# Designing a minibinder against a HigB family toxin

The target is a bacterial HigB family toxin from a type II toxin-antitoxin system.

Target sequence: MRVISRKRLKEFWETHPNAETSLLLWYQRSCDAEWQSLVDLRKVFPSADLVGNFTVFNIGGNNYRLITFIDYEYQIVFVRCVLTHAEYDKENWKNDDWFENS

Starting binder sequence: SNLSDEEIVKAAFKLQGFEDPELRKMIIDPAIKVKEKYGVSSEKFAKVSADAVGYFAFADDSFLKSIKKAPKEGIKFILRVFEVSALNIN

Predicted starting complex, target first:
């Protein structure tokens, strides 16, 4: 799938070095994949979760959350943000204009 | 208070620090077509444009070069990025 943007991942791991290896692995697997659904995606990332219209990945075990919007039709993964577990629990990421409760 | 649609997109380029003149030129018409297609208000279109332009401003140079090398497919991709932003924001 086409992942946009790698620079958003890089900016996060420059301030959170422990995230780099896991984010790069996620990036490479996502770029190489052609997932048609969450079911397909969960074969590679079993703990990925759909929260409203966002697909949320666990990165570096339970330390980080990667927030995405996935366009399966056009095969695009939109990176919205990367968060620490503590930031994710505050739910401020739900104030994103793209976020839609299901 | 009354920026044209083109001026709104140009303001998004400045906000995001997106300087590539060839891609700026490629983005304007697709962005305006999306605004018209989905009936996006000028206020919401400023948000759509800032968000969508952000994906190009934070893209790798090799990715941006690929868009310029295949302009027909590049325009389709630009249209889809703006469309997704508009569908989620509008």
């Amino acid at each position: 799938m086409r992942v946009i943007s790698r620079k958003r991942l890089k900016e996060f791991w420059e301030t959170h070095p422990n995230a780099e290896t896991s984010l790069l692995l996620w990036y490479q697997r996502s770029c190489d994949a052609e997932w048609q659904s969450l079911v397909d995606l969960r074969k590679v990332f079993p703990s990925a979760d759909l929260v409203g219209n966002f697909t949320v990945f666990n990165i570096g075990g339970n330390n980080y959350r990667l927030i995405t919007f996935i366009d399966y039709e056009y095969q695009i993964v939109f990176v919205r943000c990367v968060l620490t577990h503590a930031e994710y629990d505050k739910e401020n990421w739900k104030n994103d204009d793209w976020f839609e409760n299901s | 208070s009354n920026l044209s649609d083109e001026e709104i997109v140009k303001a998004a380029f400045k906000l995001q620090g997106f300087e590539d003149p060839e891609l700026r030129k490629m983005i304007i018409d697709p962005a305006i077509k999306v605004k018209e297609k989905y009936g996006v208000s000028s206020e919401k279109f400023a948000k759509v444009s800032a968000d969508a332009v952000g994906y190009f401003a934070f893209a790798d140079d090799s990715f941006l070069k690929s868009i310029k090398k295949a302009p027909k497919e590049g325009i389709k991709f630009i249209l889809r990025v703006f469309e997704v932003s508009a569908l989620n924001i509008n």

Every structure and binding outcome described here is computed, not measured.

## The contacts around target Ile4, Arg8 and Trp98

Problem: In the starting binder, Phe63 rests against target Arg2 and Ile4, and Ile89 against target Trp98. Does F63Y/I89V disrupt association with the target?

Solution: Yes, predicted association is severely disrupted. No reliable binding arrangement emerges, so contacts cannot explain the loss. The starting binder remains the current lead.

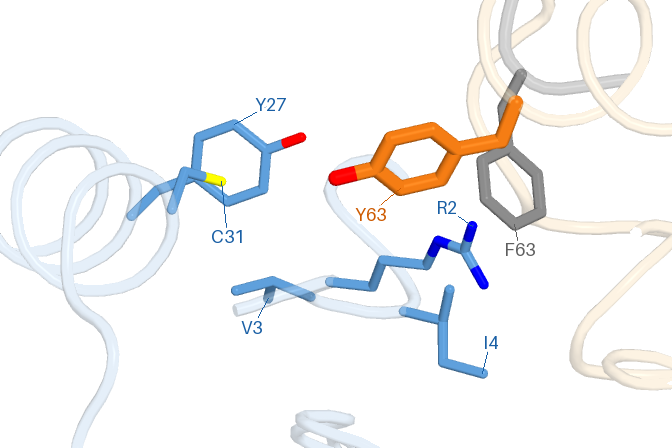
F63Y is shown with the old side chain gray, the new one orange, and target residues including Arg2 and Ile4 blue. These views use one predicted model apiece and draw its polar contacts as dashes; the text goes by what most predictions agree on, which may be fewer bonds.

Problem: Binder Gly54 only grazes target Arg8. Does G54E improve recognition of the target?

Solution: No, predicted recognition worsens greatly. Glu54 forms a salt bridge with target Arg8, as does binder Lys47 with target Asp97. However, binder Asp51 loses its bridge to target Arg80 and its packing on target Trp98, and binder Tyr55 loses its hydrogen bond to Arg8. A second acid one helical turn from Asp51 may unsettle this network.

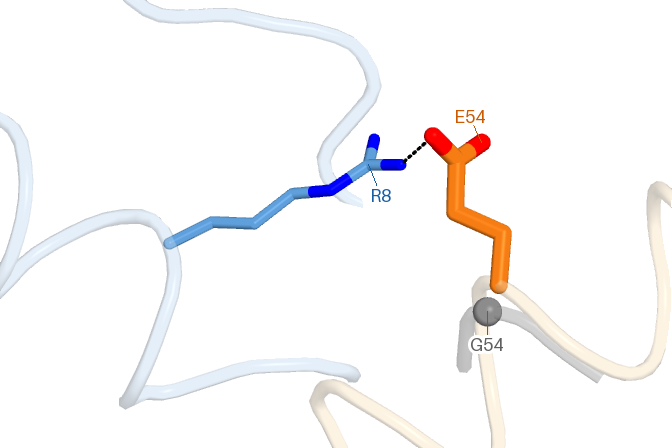
G54E is shown beside target Arg8.

Problem: Binder Phe63 and Phe77 both contact target Arg2 and Ile4, and Phe77 also reaches target Ile76. Will the target be bound less tightly after F63Y/F77V?

Solution: Yes, much less tightly in the prediction, which cannot place the binder with confidence. This patch may need both phenylalanines, though neither substitution is tested alone.

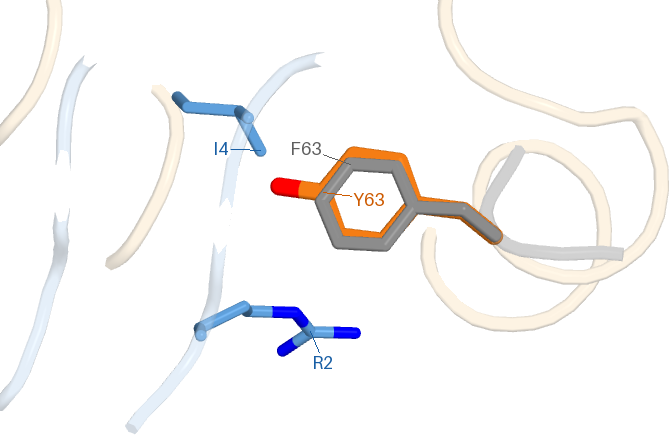
F63Y is overlaid on the earlier pose, near target Arg2 and Ile4.

Problem: Binder Asp51 engages target Arg80 and Trp98, and binder Phe58 lies against target Lys7 and Glu11. Binder Tyr55 contacts target Ile4, Phe78 and Trp98 and hydrogen-bonds to Arg8, Arg80 and the Val79 backbone. Does D51S/Y55W/F58H tend to improve or spoil binding?

Solution: It spoils predicted binding badly, leaving no dependable pose. The bulkier tryptophan may not fit the tyrosine's site, but the three effects cannot be separated.

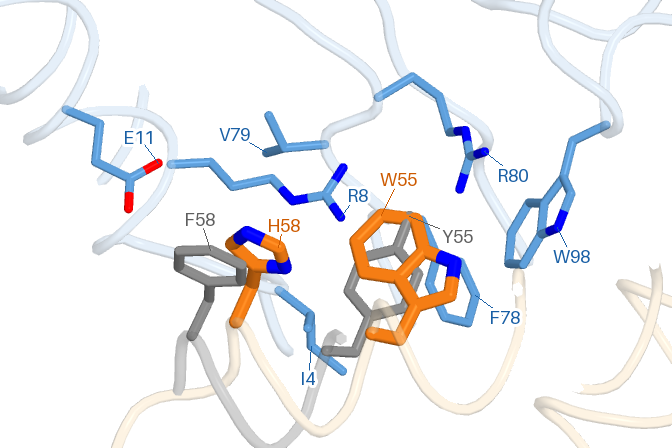
Y55W/F58H is shown among target residues including Arg8, Glu11, Phe78 and Trp98.

Problem: Binder Arg80 pairs with target Asp71 and leans on target Tyr74 and Ile76. Binder Val81 meets target Phe78, and binder Phe58 meets target Lys7 and Glu11. Does F58H/R80I/V81K disrupt association?

Solution: Yes, modelled association is strongly disrupted, and the binder's placement becomes uncertain. Removing a salt bridge and putting a charge against an aromatic ring are both plausible causes.

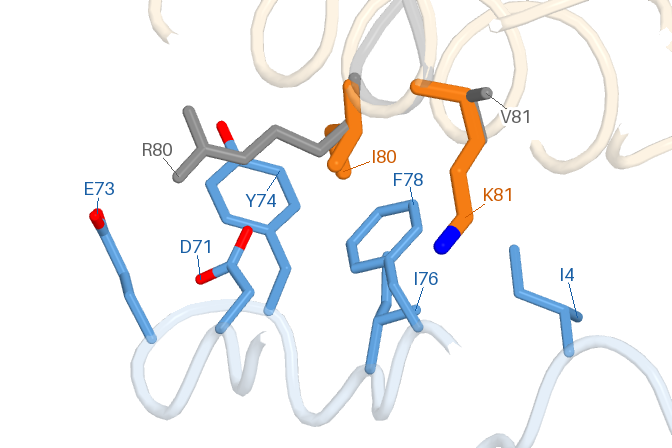
R80I/V81K is overlaid on the earlier pose, near target Asp71, Tyr74, Ile76 and Phe78.

Problem: Binder Ile89 sits against target Trp98. Does I89V alone confer improved recognition?

Solution: No, predicted recognition worsens. Val89 only brushes target Asp97 and Trp98, suggesting that a side chain one carbon smaller covers this surface less well.

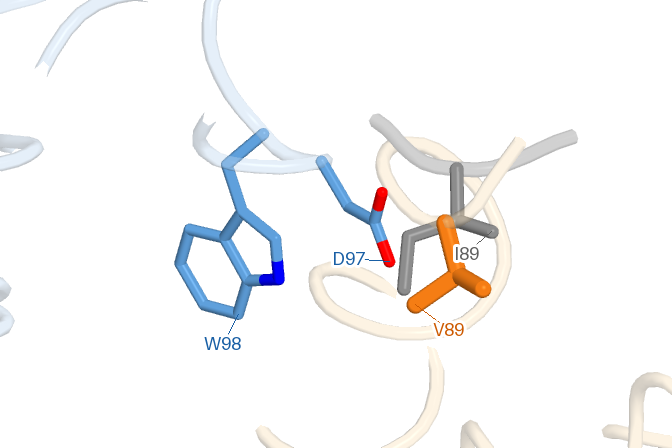
I89V is shown beside target Asp97 and Trp98.

Problem: Binder Phe58 lies against target Lys7 and Glu11. Will the target be bound less tightly after F58H alone?

Solution: No, it is predicted to be bound more tightly. His58 packs against target Arg8, and its backbone hydrogen-bonds to that of target Lys7. A smaller, polar ring probably suits this charged helix better. This design becomes the current lead, carrying F58H forward.

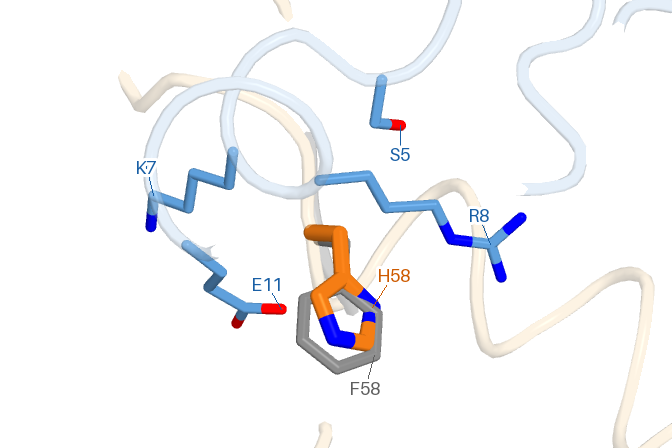
F58H is shown with target Ser5, Lys7, Arg8 and Glu11.

## The rim of the interface

Problem: Binder Arg80 bridges to target Asp71 and contacts target Tyr74 and Ile76. Binder Asn88 hydrogen-bonds to target Asn53 and touches target Phe69 and Trp98. Does R80W/N88F tend to improve or spoil binding?

Solution: It spoils computed binding severely, and no convincing complex forms. The likely cost is that these aromatic side chains cannot reproduce the salt bridge and hydrogen bond.

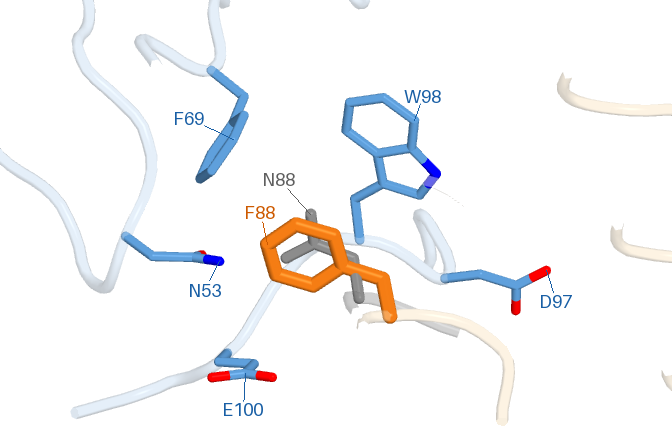
N88F is shown among target residues including Asn53, Phe69 and Trp98.

Problem: Binder Asp51 engages target Arg80 and Trp98, binder Asp60 rests on target Arg6, and binder Ser66 skims target Arg2. Does D51E/D60N/S66M disrupt association?

Solution: Yes, predicted association suffers greatly. Glu51 keeps the salt bridge but loses Trp98, Asn60 hardly reaches Arg6, and Met66 settles against Arg2. A backbone hydrogen bond to target Ser5 passes from binder Tyr55 to His58. The lost contacts may outweigh the gains, though no single substitution can be blamed.

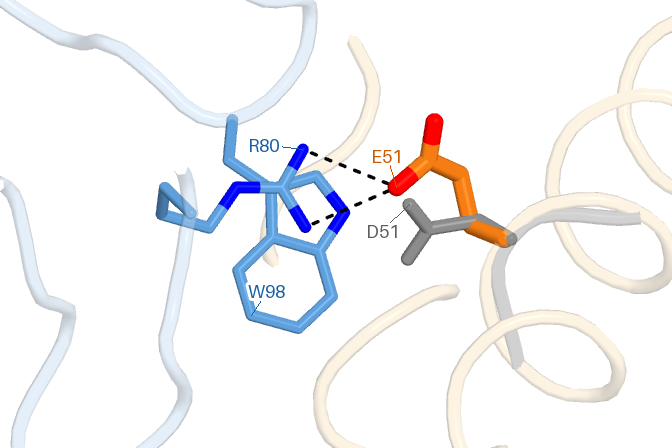
D51E is shown with target Arg80 and Trp98.

Problem: Binder Ala57 and Ala59 lightly touch target Lys7, and Ala59 also grazes target Ser5. Does A57I/A59G confer improved recognition?

Solution: No, modelled recognition worsens. Ile57 finds no lasting contact, and Gly59 only brushes Ser5. Binder Tyr55 loses its bond to Ser5, while binder His58 and Phe63 lose their packing on target Arg8 and Ile4, respectively. Added bulk or a more flexible loop may shift these neighbours.

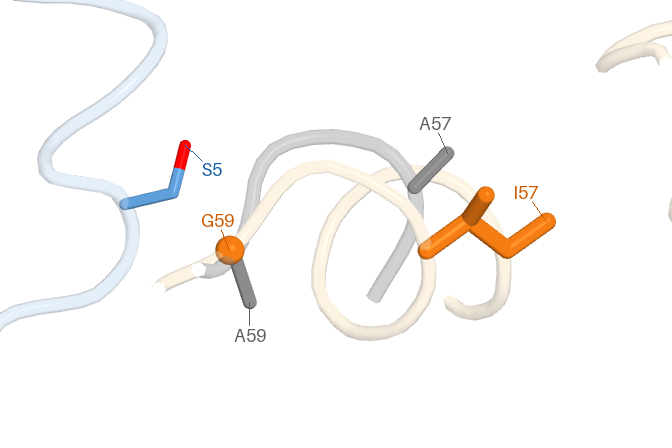
A57I/A59G is shown near target Ser5.

## The surface around target Phe78 and Arg8

Problem: Binder Val84 nestles among target Phe69, Phe78 and Trp98, and binder Ser85 also touches Trp98. Will the target be bound less tightly after V84Q/S85A?

Solution: Yes, far less tightly, according to the prediction. The binder adopts a different pose, with Gln84 contacting target Ile4 and Phe78 and hydrogen-bonding to target Arg80 and the Val79 backbone. Ala85 makes no stable contact. The aromatic cluster probably prefers a compact, nonpolar partner, though S85A may contribute.

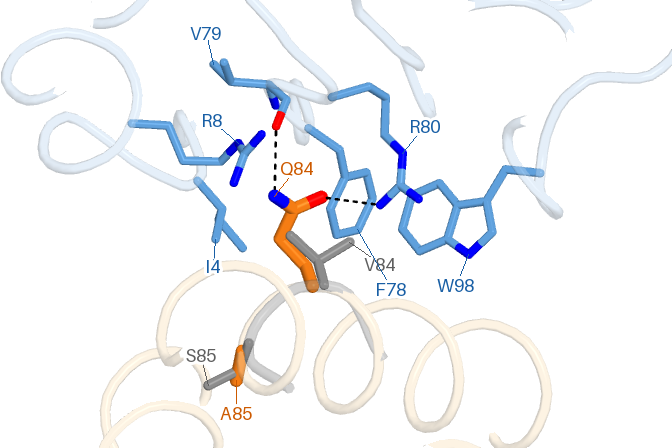
V84Q/S85A is shown with the old binder overlaid on the new pose, near target Ile4, Phe78, Val79, Arg80 and Trp98.

Problem: Binder Gly54 still only grazes target Arg8. With His58 in the binder, does G54E tend to improve or spoil binding?

Solution: It tends to spoil predicted binding. Glu54 again bridges to Arg8, while binder Tyr55 loses its backbone hydrogen bond to target Ser5. Repulsion from binder Asp51 may offset the new attraction.

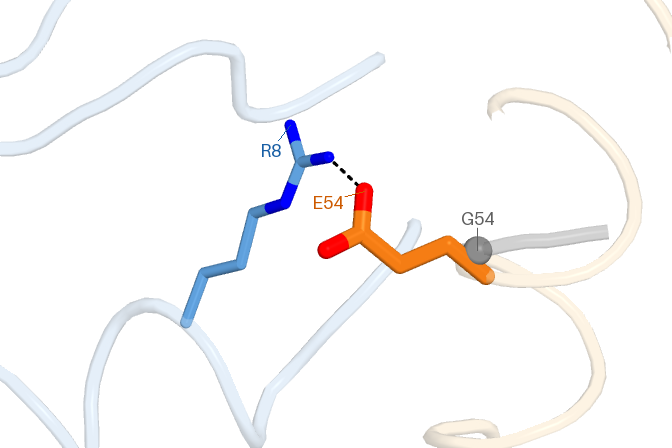
G54E is shown next to target Arg8.

Problem: Binder Tyr55 packs against target Ile4, Arg8, Phe78 and Trp98, with hydrogen bonds to target Ser5, Arg8, Val79 and Arg80. Does Y55L disrupt association?

Solution: No, predicted association is essentially unaffected. Leu55 retains Phe78 and Trp98. Binder Asp51 loses its salt bridge, and binder Ser85 and Ile89 lose their packing on Trp98. New links from binder Lys47 to target Asp97 and binder His58 to target Ser5 may compensate. The current lead keeps Tyr55.

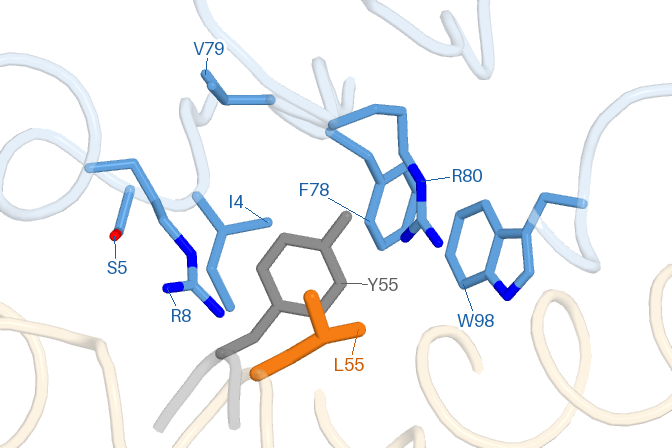
Y55L is shown among target residues including Ile4, Arg8, Phe78 and Trp98.

Problem: Binder Tyr55 holds that same network, while binder Asn88 contacts target Asn53, Phe69 and Trp98. Does Y55N/N88H confer improved recognition?

Solution: Yes, predicted recognition improves. Asn55 lies against target Ile4 and Phe78, and His88 preserves the asparagine's contacts, including its hydrogen bond. As with Y55L, binder Lys47 and His58 gain links while Ser85 and Ile89 lose packing. Histidine's ring may suit its aromatic neighbours, but the contacts do not clearly explain the gain. Both substitutions enter the current lead.

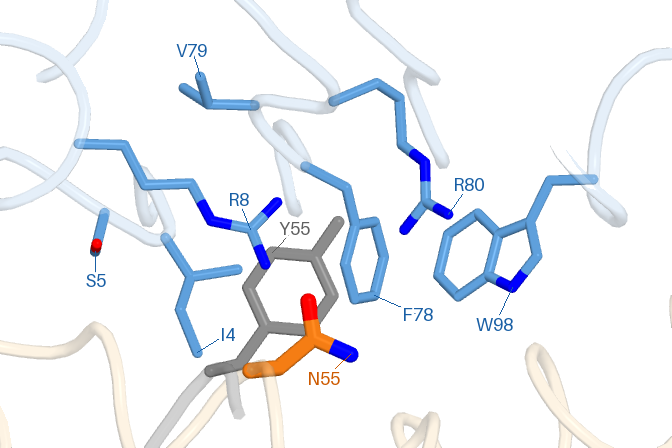
Y55N is shown among target residues including Ile4, Phe78 and Arg80.

Problem: Binder Gln16 has no stable target contact, while binder Gly54 and Ile89 just skim target Arg8 and Asp97, respectively. Will the target be bound less tightly after Q16M/G54E/I89V?

Solution: Yes, much weaker binding is predicted. Met16 stays unengaged, Glu54 bridges to Arg8, and Val89 brushes target Asp97 and Trp98. These contacts do not explain so large a drop, although G54E and I89V are each unfavorable alone in earlier designs.

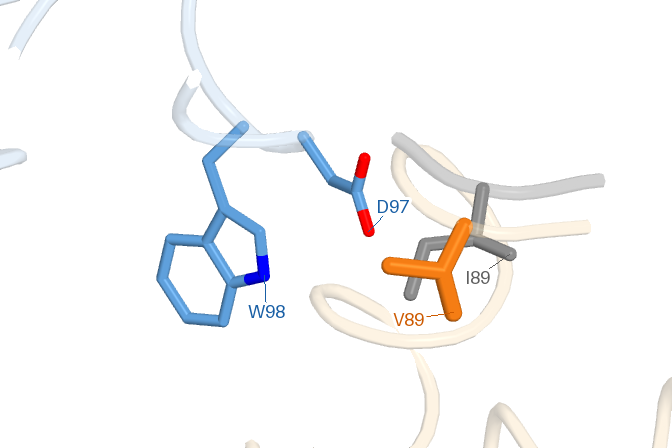
I89V is shown near target Asp97 and Trp98.

Problem: Binder Glu36 has no lasting target contact, binder Asp51 now packs against and hydrogen-bonds to target Trp98, and binder Gly54 grazes target Arg8. Does E36K/D51S/G54E tend to improve or spoil binding?

Solution: It tends to improve predicted binding. Ser51 keeps the hydrogen bond, Glu54 bridges to Arg8, and Lys36 stays unengaged. Binder Lys47, Ala59 and Ser85 gain packing on target Asp97, Ile4 and Trp98, respectively. Every earlier Glu54 design retains Asp51, so removing that acid may let the salt bridge pay off, though E36K could also matter. All three substitutions join the current lead.

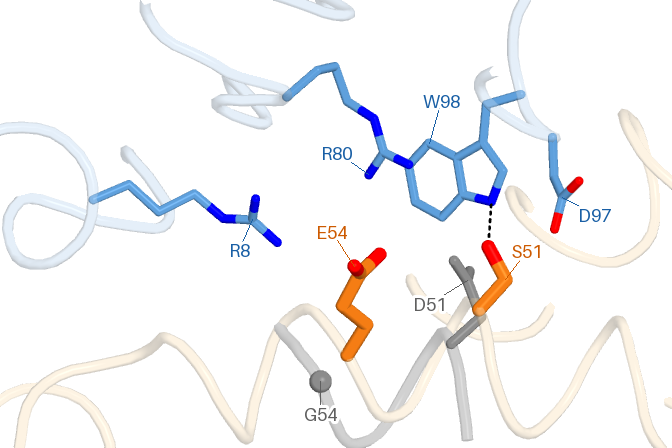
D51S/G54E is shown with target Arg8, Arg80, Asp97 and Trp98.

## The whole interface

The best design overall carries E36K/D51S/G54E/Y55N/F58H/N88H. Its interface is confidently modelled, and its predicted binding is far better than the starting binder's.

Final sequence: SNLSDEEIVKAAFKLQGFEDPELRKMIIDPAIKVKKKYGVSSEKFAKVSASAVENFAHADDSFLKSIKKAPKEGIKFILRVFEVSALHIN

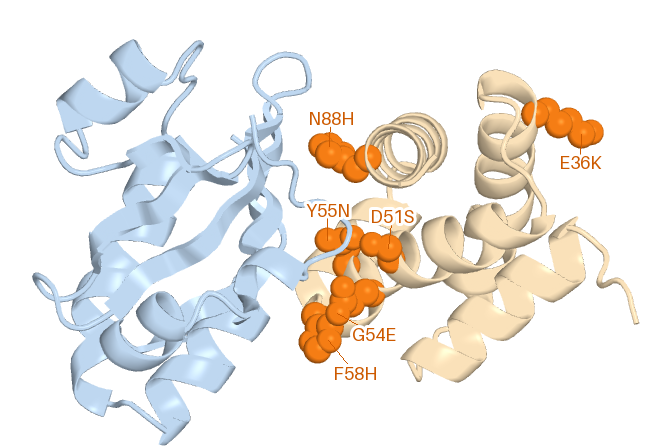
The final complex is shown with the target pale blue, the binder pale orange, and substituted side chains as orange spheres.

The predictions favor a nonpolar core, with binder Phe63 and Phe77 over target Arg2 and Ile4, and binder Val81 and Val84 against the aromatic surface around target Phe78. At binder position 89, isoleucine is preferred to valine.

Around this core they favor complementary charges: binder Lys47, Glu54 and Arg80 pair with target Asp97, Arg8 and Asp71, respectively. Polar rings suit binder positions 58, beside target Arg8, and 88, beside target Asn53. A small hydrogen-bonding side chain at binder position 51 serves target Trp98, and binder position 55 need not be aromatic.

The predictions argue against acids at both binder positions 51 and 54. On the weaker evidence of combined substitutions, they also disfavor giving the binder tyrosine at 63, tryptophan at 55, charged or polar side chains at 81 and 84, or hydrophobic ones at 80 and 88.